# Side-chain edits in a minibinder against an Acidobacteriota thioredoxin

The starting design was a 63-residue helical minibinder, modelled against a thioredoxin from Acidobacteriota.

Target: MNRTRTAALALPLLALVSAGLTAGPAPQRAPVPAATPQELASLLGSGTWVIMEFGGEHCIPCKHMQPVLQDLRDAVGAKAVIRNFWIQDHPDVAQRHKIMLMPTQVVFNPKGEEVFRHMGYFPPAEFHAALQKLGIL

Starting design: DEELEKIGLELLEKYADKPITEEQRKKFVELFMMSMKGQEPESPEEFFKSMEFHTKWILTLIQ

This is the structural model for those sequences.
Amino acid sequence: MNRTRTAALALPLLALVSAGLTAGPAPQRAPVPAATPQELASLLGSGTWVIMEFGGEHCIPCKHMQPVLQDLRDAVGAKAVIRNFWIQDHPDVAQRHKIMLMPTQVVFNPKGEEVFRHMGYFPPAEFHAALQKLGIL
Amino acid sequence: DEELEKIGLELLEKYADKPITEEQRKKFVELFMMSMKGQEPESPEEFFKSMEFHTKWILTLIQ
């Protein structure tokens, strides 16, 4: 079971700011959830696009991907489901998807077929363009 | 660079459960150096934890 550092860190920080005063920085966005192996299996072939970031808890470029994923979640709306997948919690699943480097972004079409992948930090403009080419955006 | 590779190889030896073959060592170095490229850690502690994490992942791929 992977623990999302973004979610845990954001919640205590927001509580502290709210308790003290309201003049803090803009509210932090909700974290992108992590999929369990069961959720991944049920999403694939369910009729929706799936955008999966395979990453890890102590992966620095994965941390930098989180706001990119949050922006893309807003942009794709109901057309796609975006999830993190923490490879350290489920290495057998990550190996079946041939994940070599972290992070790796994999896009599955509504039939559950992998149609795109990118390894490493994915610059937001390039990620957006890839989703446009696929017809998600 | 040479210092980062040395740290990676030390971590590899630390976490390996079985002897490391020369082929596995070469593969490790390739993947480790690719994983560390362009990282921007906020602290030395964060960077070291990142190195450990990537080493453990790569070990699952080569052994």
């Amino acid at each position: 079971m992977n623990r999302t550092r973004t979610a845990a860190l954001a919640l205590p920080l927001l509580a502290l700011v709210s308790a003290g005063l309201t003049a803090g920085p803009a509210p932090q966005r909700a974290p992108v959830p992590a999929a369990t192996p069961q959720e991944l299996a049920s999403l694939l072939g369910s009729g929706t696009w799936v955008i999966m970031e395979f990453g890890g808890e102590h992966c620095i470029p994965c941390k930098h991907m989180q706001p990119v994923l949050q922006d893309l979640r807003d942009a794709v709306g109901a057309k796609a489901v975006i999830r993190n997948f923490w490879i350290q919690d489920h290495p057998d699943v990550a190996q079946r998807h041939k994940i070599m480097l972290m992070p790796t972004q994999v896009v599955f079409n509504p039939k559950g077929e992998e149609v795109f992948r990118h390894m490493g930090y994915f610059p937001p403009a390039e990620f957006h363009a890839a989703l446009q080419k696929l017809g998600i955006l | 660079d040479e210092e980062l590779e040395k740290i990676g190889l030390e971590l590899l030896e630390k976490y390996a459960d079985k002897p490391i073959t020369e082929e596995q060592r070469k593969k490790f170095v390739e993947l480790f150096m690719m994983s560390m490229k362009g990282q921007e850690p906020e602290s030395p502690e964060e960077f070291f934890k990142s190195m450990e994490f990537h080493t453990k992942w790569i070990l699952t791929l080569i052994q």

The binder's third helix lay along the target, with Phe53 near target His58 and Met102, and Trp57 among target Ile87, Pro91, Ala94 and Ile99. From the second helix, Leu31 and Met34 covered target Leu101. The connecting loop and the start of the third helix gathered around target Ile60, where binder Glu42 and Glu46 formed salt bridges to target Lys63.

All structures and effects on binding were computed, and none was measured. Each design was made by editing the incumbent, the best design up to that point, and was compared with it.

## 1. Gln39Glu + Glu46Met

These edits reduced predicted binding. In the incumbent, loop residue Gln39 lay against target Ile60 and Pro61, while Glu46 touched Ile60 and paired with Lys63. Methionine cannot form that salt bridge, and glutamate at 39 would bring charge to a nonpolar patch. The complex could not be modelled reliably, so neither explanation was established.

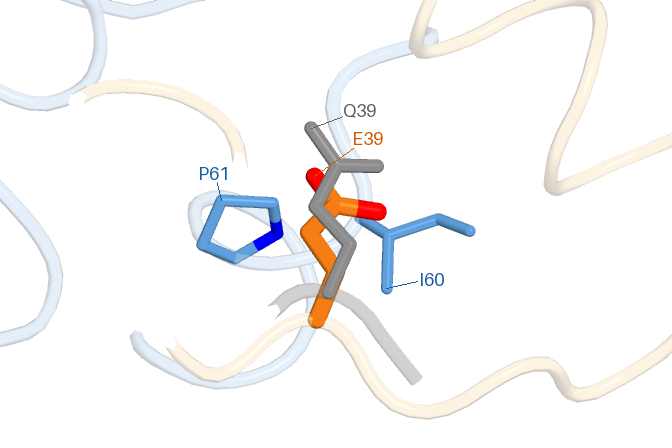
Gln39Glu beside target Ile60 and Pro61, with the old side chain gray, the new one orange and target residues blue. These views use one predicted model apiece and draw its polar contacts as dashes; the text follows the consensus of the predictions, so the two can differ.

## 2. Met34Leu

Predicted binding was essentially unchanged by Met34Leu. Leucine took over methionine's contact with target Leu101, suggesting that either nonpolar side chain could serve at this second-helix position. Elsewhere, binder Ser50 gained a hydrogen bond and Thr60 lost one. The incumbent kept Met34.

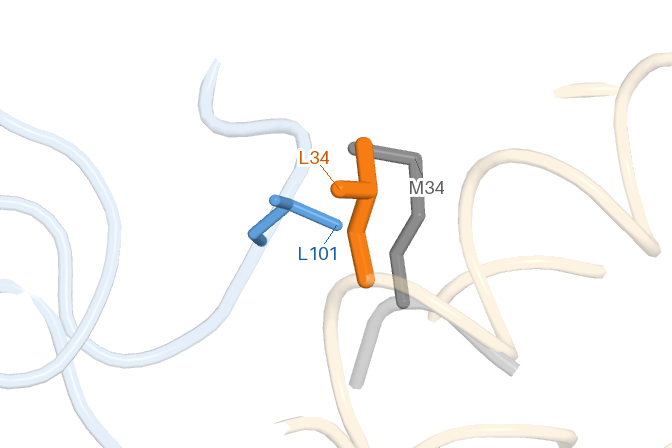
Met34Leu next to target Leu101.

## 3. Phe53Thr

With Phe53Thr, predicted affinity rose sharply. The phenyl ring had rested against target Gly56, His58, Gln88 and Met102. Threonine still touched His58 and Met102, but also hydrogen-bonded to the backbone of target Glu57, while its own backbone bonded to Gln88. A small polar side chain apparently suited this loop, with its available backbone groups, better than a bulky ring. This design became the incumbent.

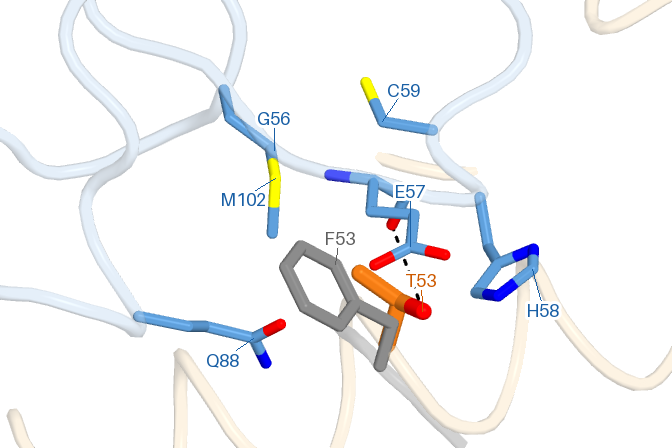
Phe53Thr among target Glu57, His58, Gln88 and Met102.

## 4. Ser50Ile + Trp57Val

Together, these edits left predicted binding about the same. Isoleucine stayed against target Ile60, as serine had. Valine reached only target Gln88 and Met102, giving up most of tryptophan's broad contact, and binder Glu46 lost its salt bridge. New hydrogen bonds from binder Gln39 and His54 to the target backbone may have compensated. Neither edit was kept.

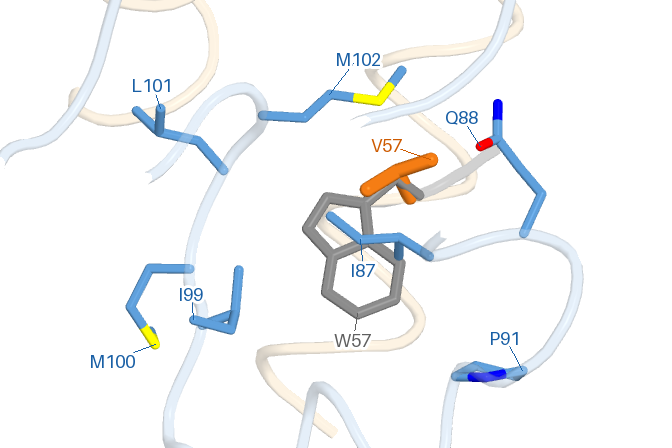
Trp57Val with target Ile87, Gln88, Pro91, Ile99 and Met102.

## 5. Glu42Pro

Predicted affinity fell steeply with Glu42Pro. The loop glutamate had formed a salt bridge with target Lys63, whereas proline only grazed Ile60. Binder Leu31, Glu46 and Thr53 each lost a contact too. Removing the charge and restricting the loop backbone could both have contributed, and the incumbent stood.

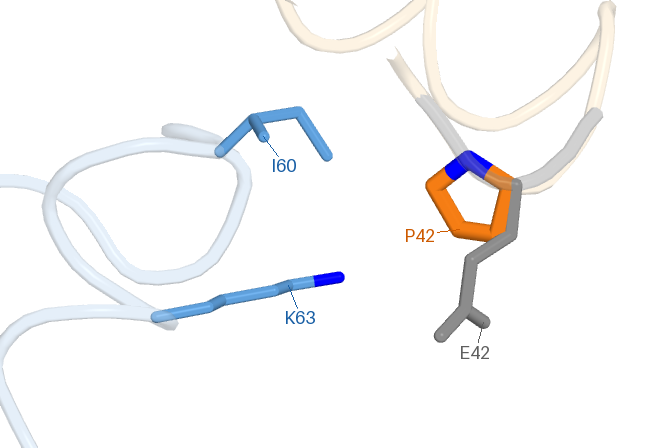
Glu42Pro near target Ile60 and Lys63.

## 6. His54Gln

His54Gln improved predicted binding and was carried forward. In the middle of the third helix, histidine had simply touched target Met102. Glutamine lay against both Leu101 and Met102 and hydrogen-bonded to the Met102 backbone, probably helped by its flexible reach.

The surroundings adjusted as well. Binder Met34 reached target Met119, Ser35 met Leu101, and Gln39 bonded to His64. Binder Trp57 left Met102, and its hydrogen bond moved from the backbone of target Met100 to that of Ile99.

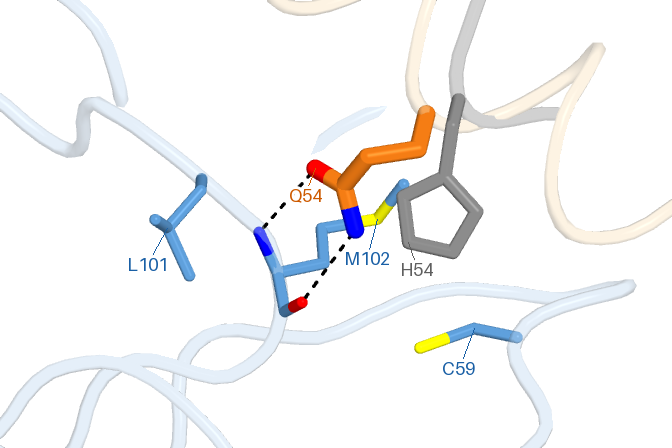
His54Gln beside target Cys59, Leu101 and Met102.

## 7. Trp57Ile

Predicted binding was reduced by Trp57Ile, and the edit was dropped. The indole had spanned target Ile87, Pro91, Ala94 and Gln95 while donating a hydrogen bond to the Ile99 backbone. Isoleucine, smaller and without a side-chain donor, touched only Met102, and binder Gln39 lost its hold on target His64. Those losses plausibly explained the decline, although design 4 had tolerated valine here among different neighbours.

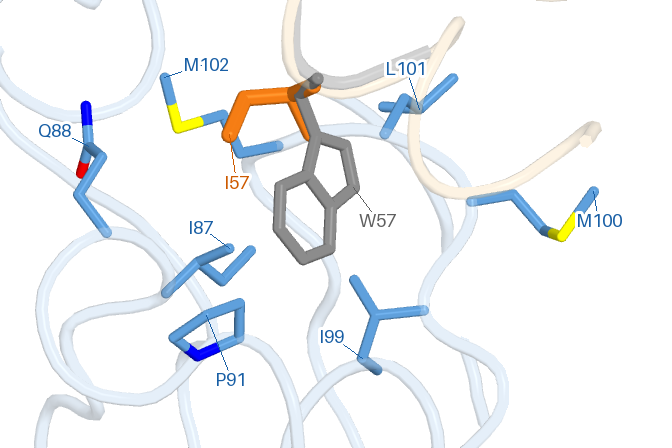
Trp57Ile with target Ile87, Pro91, Ile99 and Met102.

## 8. Glu46Asp + Ser50Asn

This pair lowered predicted affinity and was not retained. Asparagine preserved serine's contact with target Ile60 and its hydrogen bond to that residue's backbone. Aspartate kept the negative charge at 46 but, being one carbon shorter, lost the bridge to target Lys63 and scarcely reached Ile60. Binder Gln54 also slipped off target Leu101. The shorter acid was a plausible cause, but it was not tested alone.

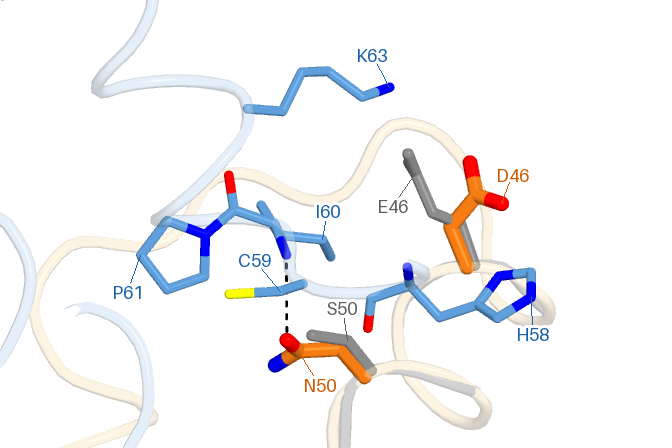
Glu46Asp and Ser50Asn around target His58, Ile60 and Lys63.

## 9. Gln54Asn

Gln54Asn brought a large fall in predicted affinity. Asparagine carries the same amide as glutamine, yet it only brushed target Met102, losing both the backbone hydrogen bond and the Leu101 contact. The contacts that binder Met34, Ser35 and Gln39 had gained in design 6 disappeared too. The amide apparently needed glutamine's extra methylene to reach its partner, and Gln54 stayed.

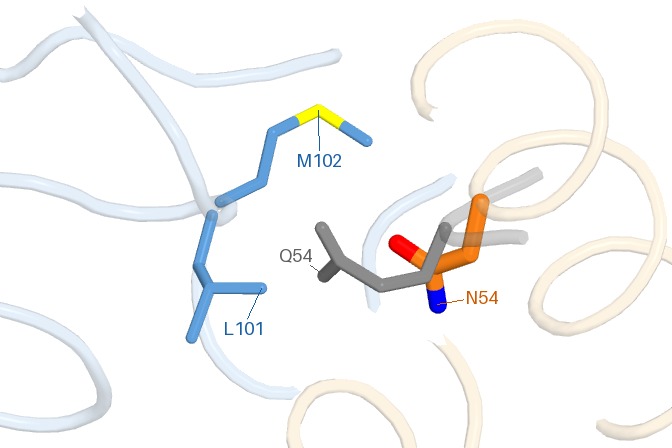
Gln54Asn facing target Leu101 and Met102.

## 10. Gln54Phe + Trp57Asn

Predicted binding was greatly reduced by this combination, which was discarded. No dependable binding arrangement emerged, leaving the new contacts unknown. Phenylalanine could not reproduce glutamine's hydrogen bond to target Met102, and asparagine offered little of the surface that tryptophan had spread over Ile87, Pro91 and Ala94. Their separate effects could not be distinguished.

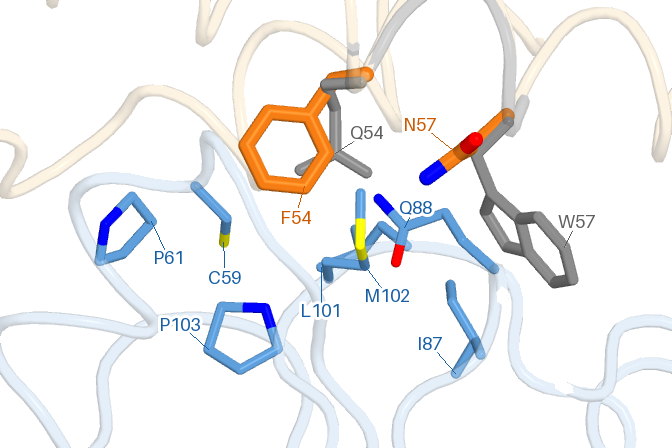
Gln54Phe and Trp57Asn, laid onto the earlier design's pose, near target Ile87, Gln88, Leu101 and Met102.

## 11. Glu40Lys

Glu40Lys made no appreciable difference to predicted binding. Both side chains sat at the fringe of the interface, in glancing contact with target Ile60 and His64, which probably explained why reversing the charge mattered so little. Neighbouring binder Gln39 lost some contact with target His64 and Tyr121. The incumbent remained.

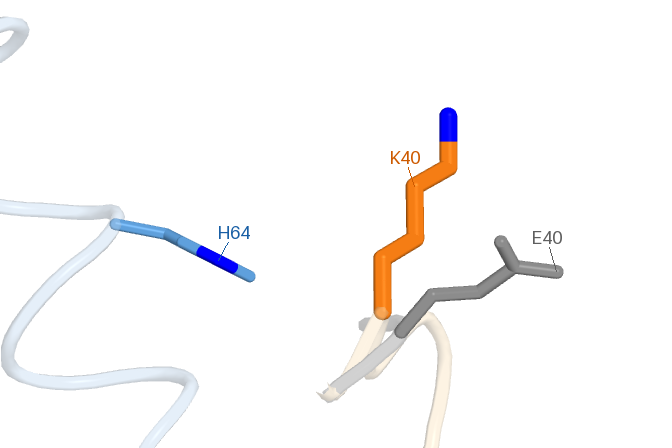
Glu40Lys near target His64.

## 12. Lys27Glu + Ser35Ala

Predicted affinity rose with these second-helix edits, and both entered the incumbent. Lys27 had only skimmed target Met100, and glutamate found no lasting partner. Alanine lay against target Leu101 just as serine had, while binder Gln39 lost some contact with His64. The contacts did not explain the gain. Alanine favors helices and suits a nonpolar neighbour, but neither edit could be credited separately.

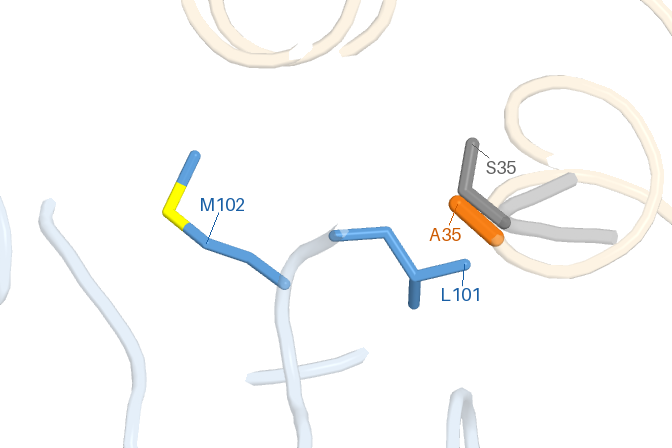
Ser35Ala beside target Leu101 and Met102.

## 13. Thr60Ser

After Thr60Ser, predicted binding was unchanged. Near the end of the third helix, threonine and serine alike made only marginal contact with target Gln95. The missing methyl group seemed to have contributed little, and the incumbent kept threonine.

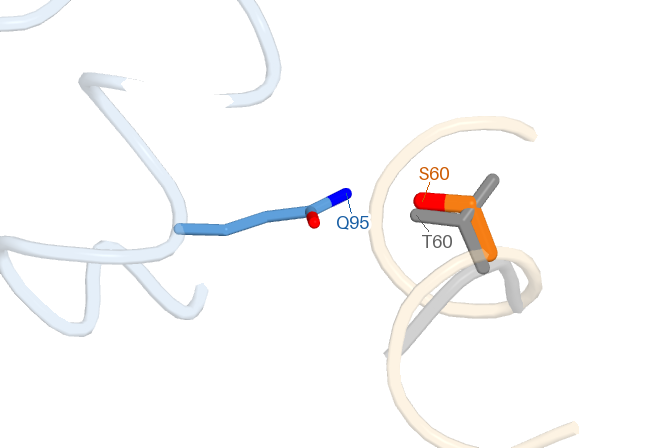
Thr60Ser next to target Gln95.

## 14. Gln39Arg + Glu46Val

These edits reduced predicted binding and were set aside. Glutamine had fitted against target Pro61 and Tyr121 and hydrogen-bonded to His64, whereas the longer, charged arginine merely grazed His64. Valine preserved the contact with target Ile60 but could not pair with Lys63. Binder Gln54 also lost touch with target Leu101. Each edit removed a polar interaction, so either could have been responsible.

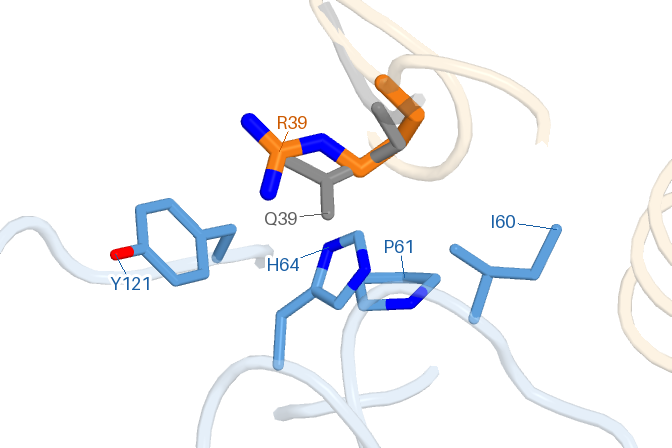
Gln39Arg among target Ile60, Pro61, His64 and Tyr121.

## 15. Leu61Phe

Predicted affinity held level with Leu61Phe. At the end of the third helix, leucine had touched target Met100, and the larger ring extended to Gln95, Lys98 and Ile99 as well. Binder Trp57 also gained contact with target Leu101. The wider footprint brought no clear benefit, perhaps because it lay at the interface rim, and Leu61 was retained.

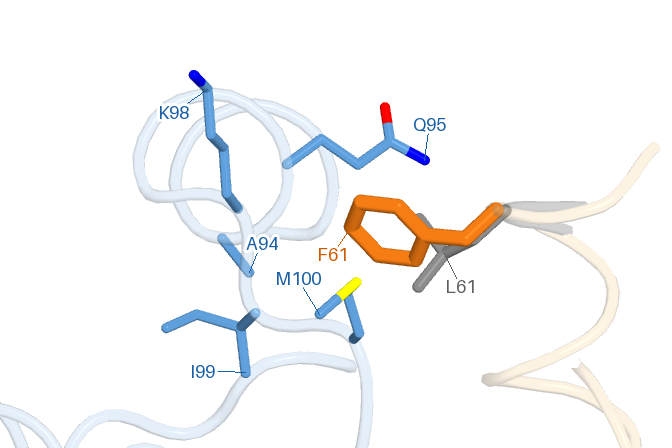
Leu61Phe with target Gln95, Lys98, Ile99 and Met100.

## 16. Lys49Glu + Trp57Phe

A marked drop in predicted affinity followed these edits, and the incumbent stood. Lys49 had rested against target His58, and glutamate would place a negative charge near target Glu57. Phenylalanine kept an aromatic ring at binder position 57 but lacked the indole NH that had bonded to target Ile99. The modelled placement was too uncertain to confirm either explanation.

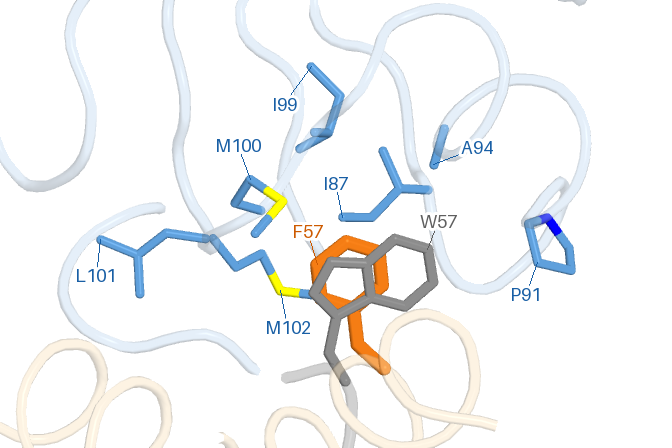
Trp57Phe with target Ile87, Pro91, Ala94 and Ile99.

## 17. Glu40Gln

Glu40Gln left predicted binding much as it was and was not adopted. In the incumbent, Glu40 now hydrogen-bonded to target His64 through its own backbone. Glutamine only brushed Ile60 and His64, while binder Pro41 gained contact with Ile60. As with lysine, the charge at this loop position appeared to matter little.

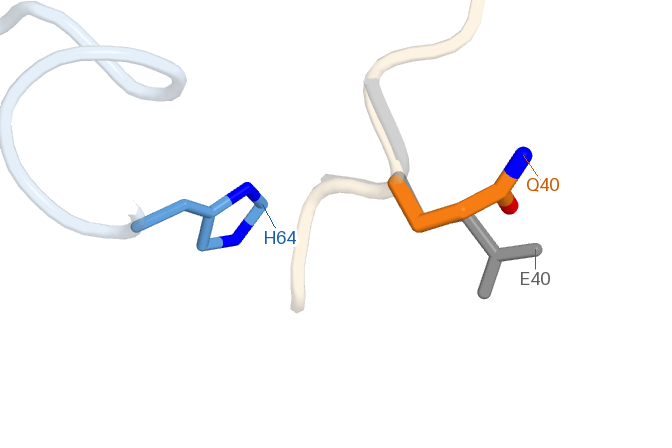
Glu40Gln near target His64.

## 18. Ser50Val

Predicted binding was strongly reduced by Ser50Val, so serine stayed. It had nestled against target Ile60 and hydrogen-bonded to its backbone, which valine's side chain cannot do. No trustworthy model of the complex showed what replaced this arrangement. Because isoleucine had been tolerated in design 4, alongside His54 and Val57, any need for a small polar residue probably depended on the rest of the interface.

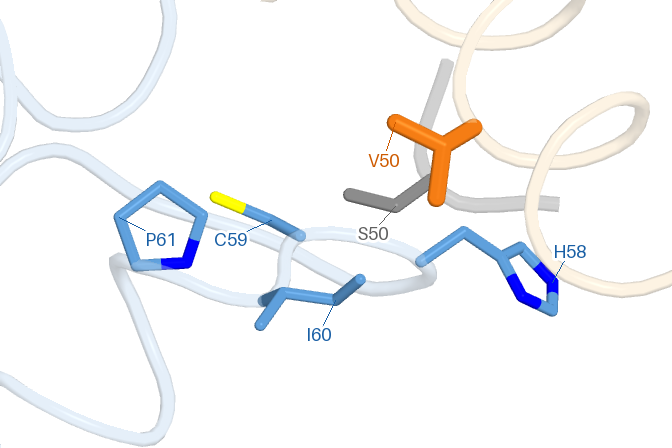
Ser50Val beside target His58, Cys59, Ile60 and Pro61.

## The best design and what the target favors

The best was design 12, carrying Lys27Glu + Ser35Ala + Phe53Thr + His54Gln. Its complex was modelled with confidence, and its predicted binding was greatly improved over the start.

Final design: DEELEKIGLELLEKYADKPITEEQRKEFVELFMMAMKGQEPESPEEFFKSMETQTKWILTLIQ

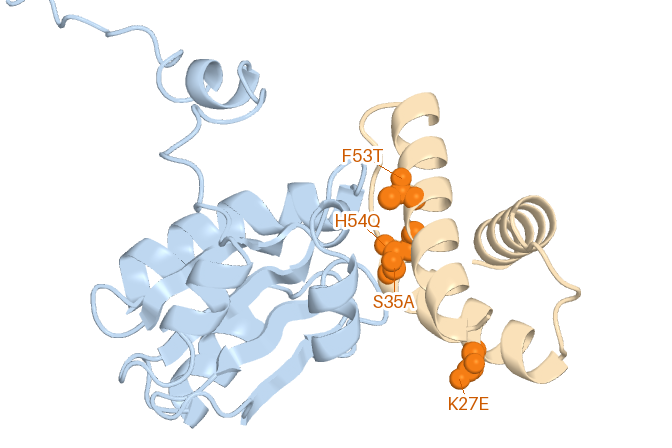
The whole final complex, with the target pale blue, the binder pale orange and side chains that differ from the start as orange spheres.

The predictions favored a third helix that combined nonpolar contact with hydrogen bonds to the target's backbone. Binder Gln54 reached target Met102, Ser50 bonded to Ile60, and Trp57 bonded to Ile99 while covering Ile87, Pro91 and Ala94. Threonine was strongly preferred to phenylalanine at 53, although it was not among the final model's steady contacts.

Around this core, the models favored binder Glu42 and Glu46 opposite target Lys63, glutamine at 39 beside His64, and nonpolar residues at 31, 34 and 35 over Leu101. The evidence for 35, 39 and 46 came from paired edits. Binder positions 40, 60 and 61 accepted the substitutions tried without gain.

The clearest things to avoid, according to the predictions, were proline at 42, the shorter asparagine at 54 and, once Gln54 was present, valine at 50 or isoleucine at 57. Side chains that reached a specific polar partner generally served better than added bulk.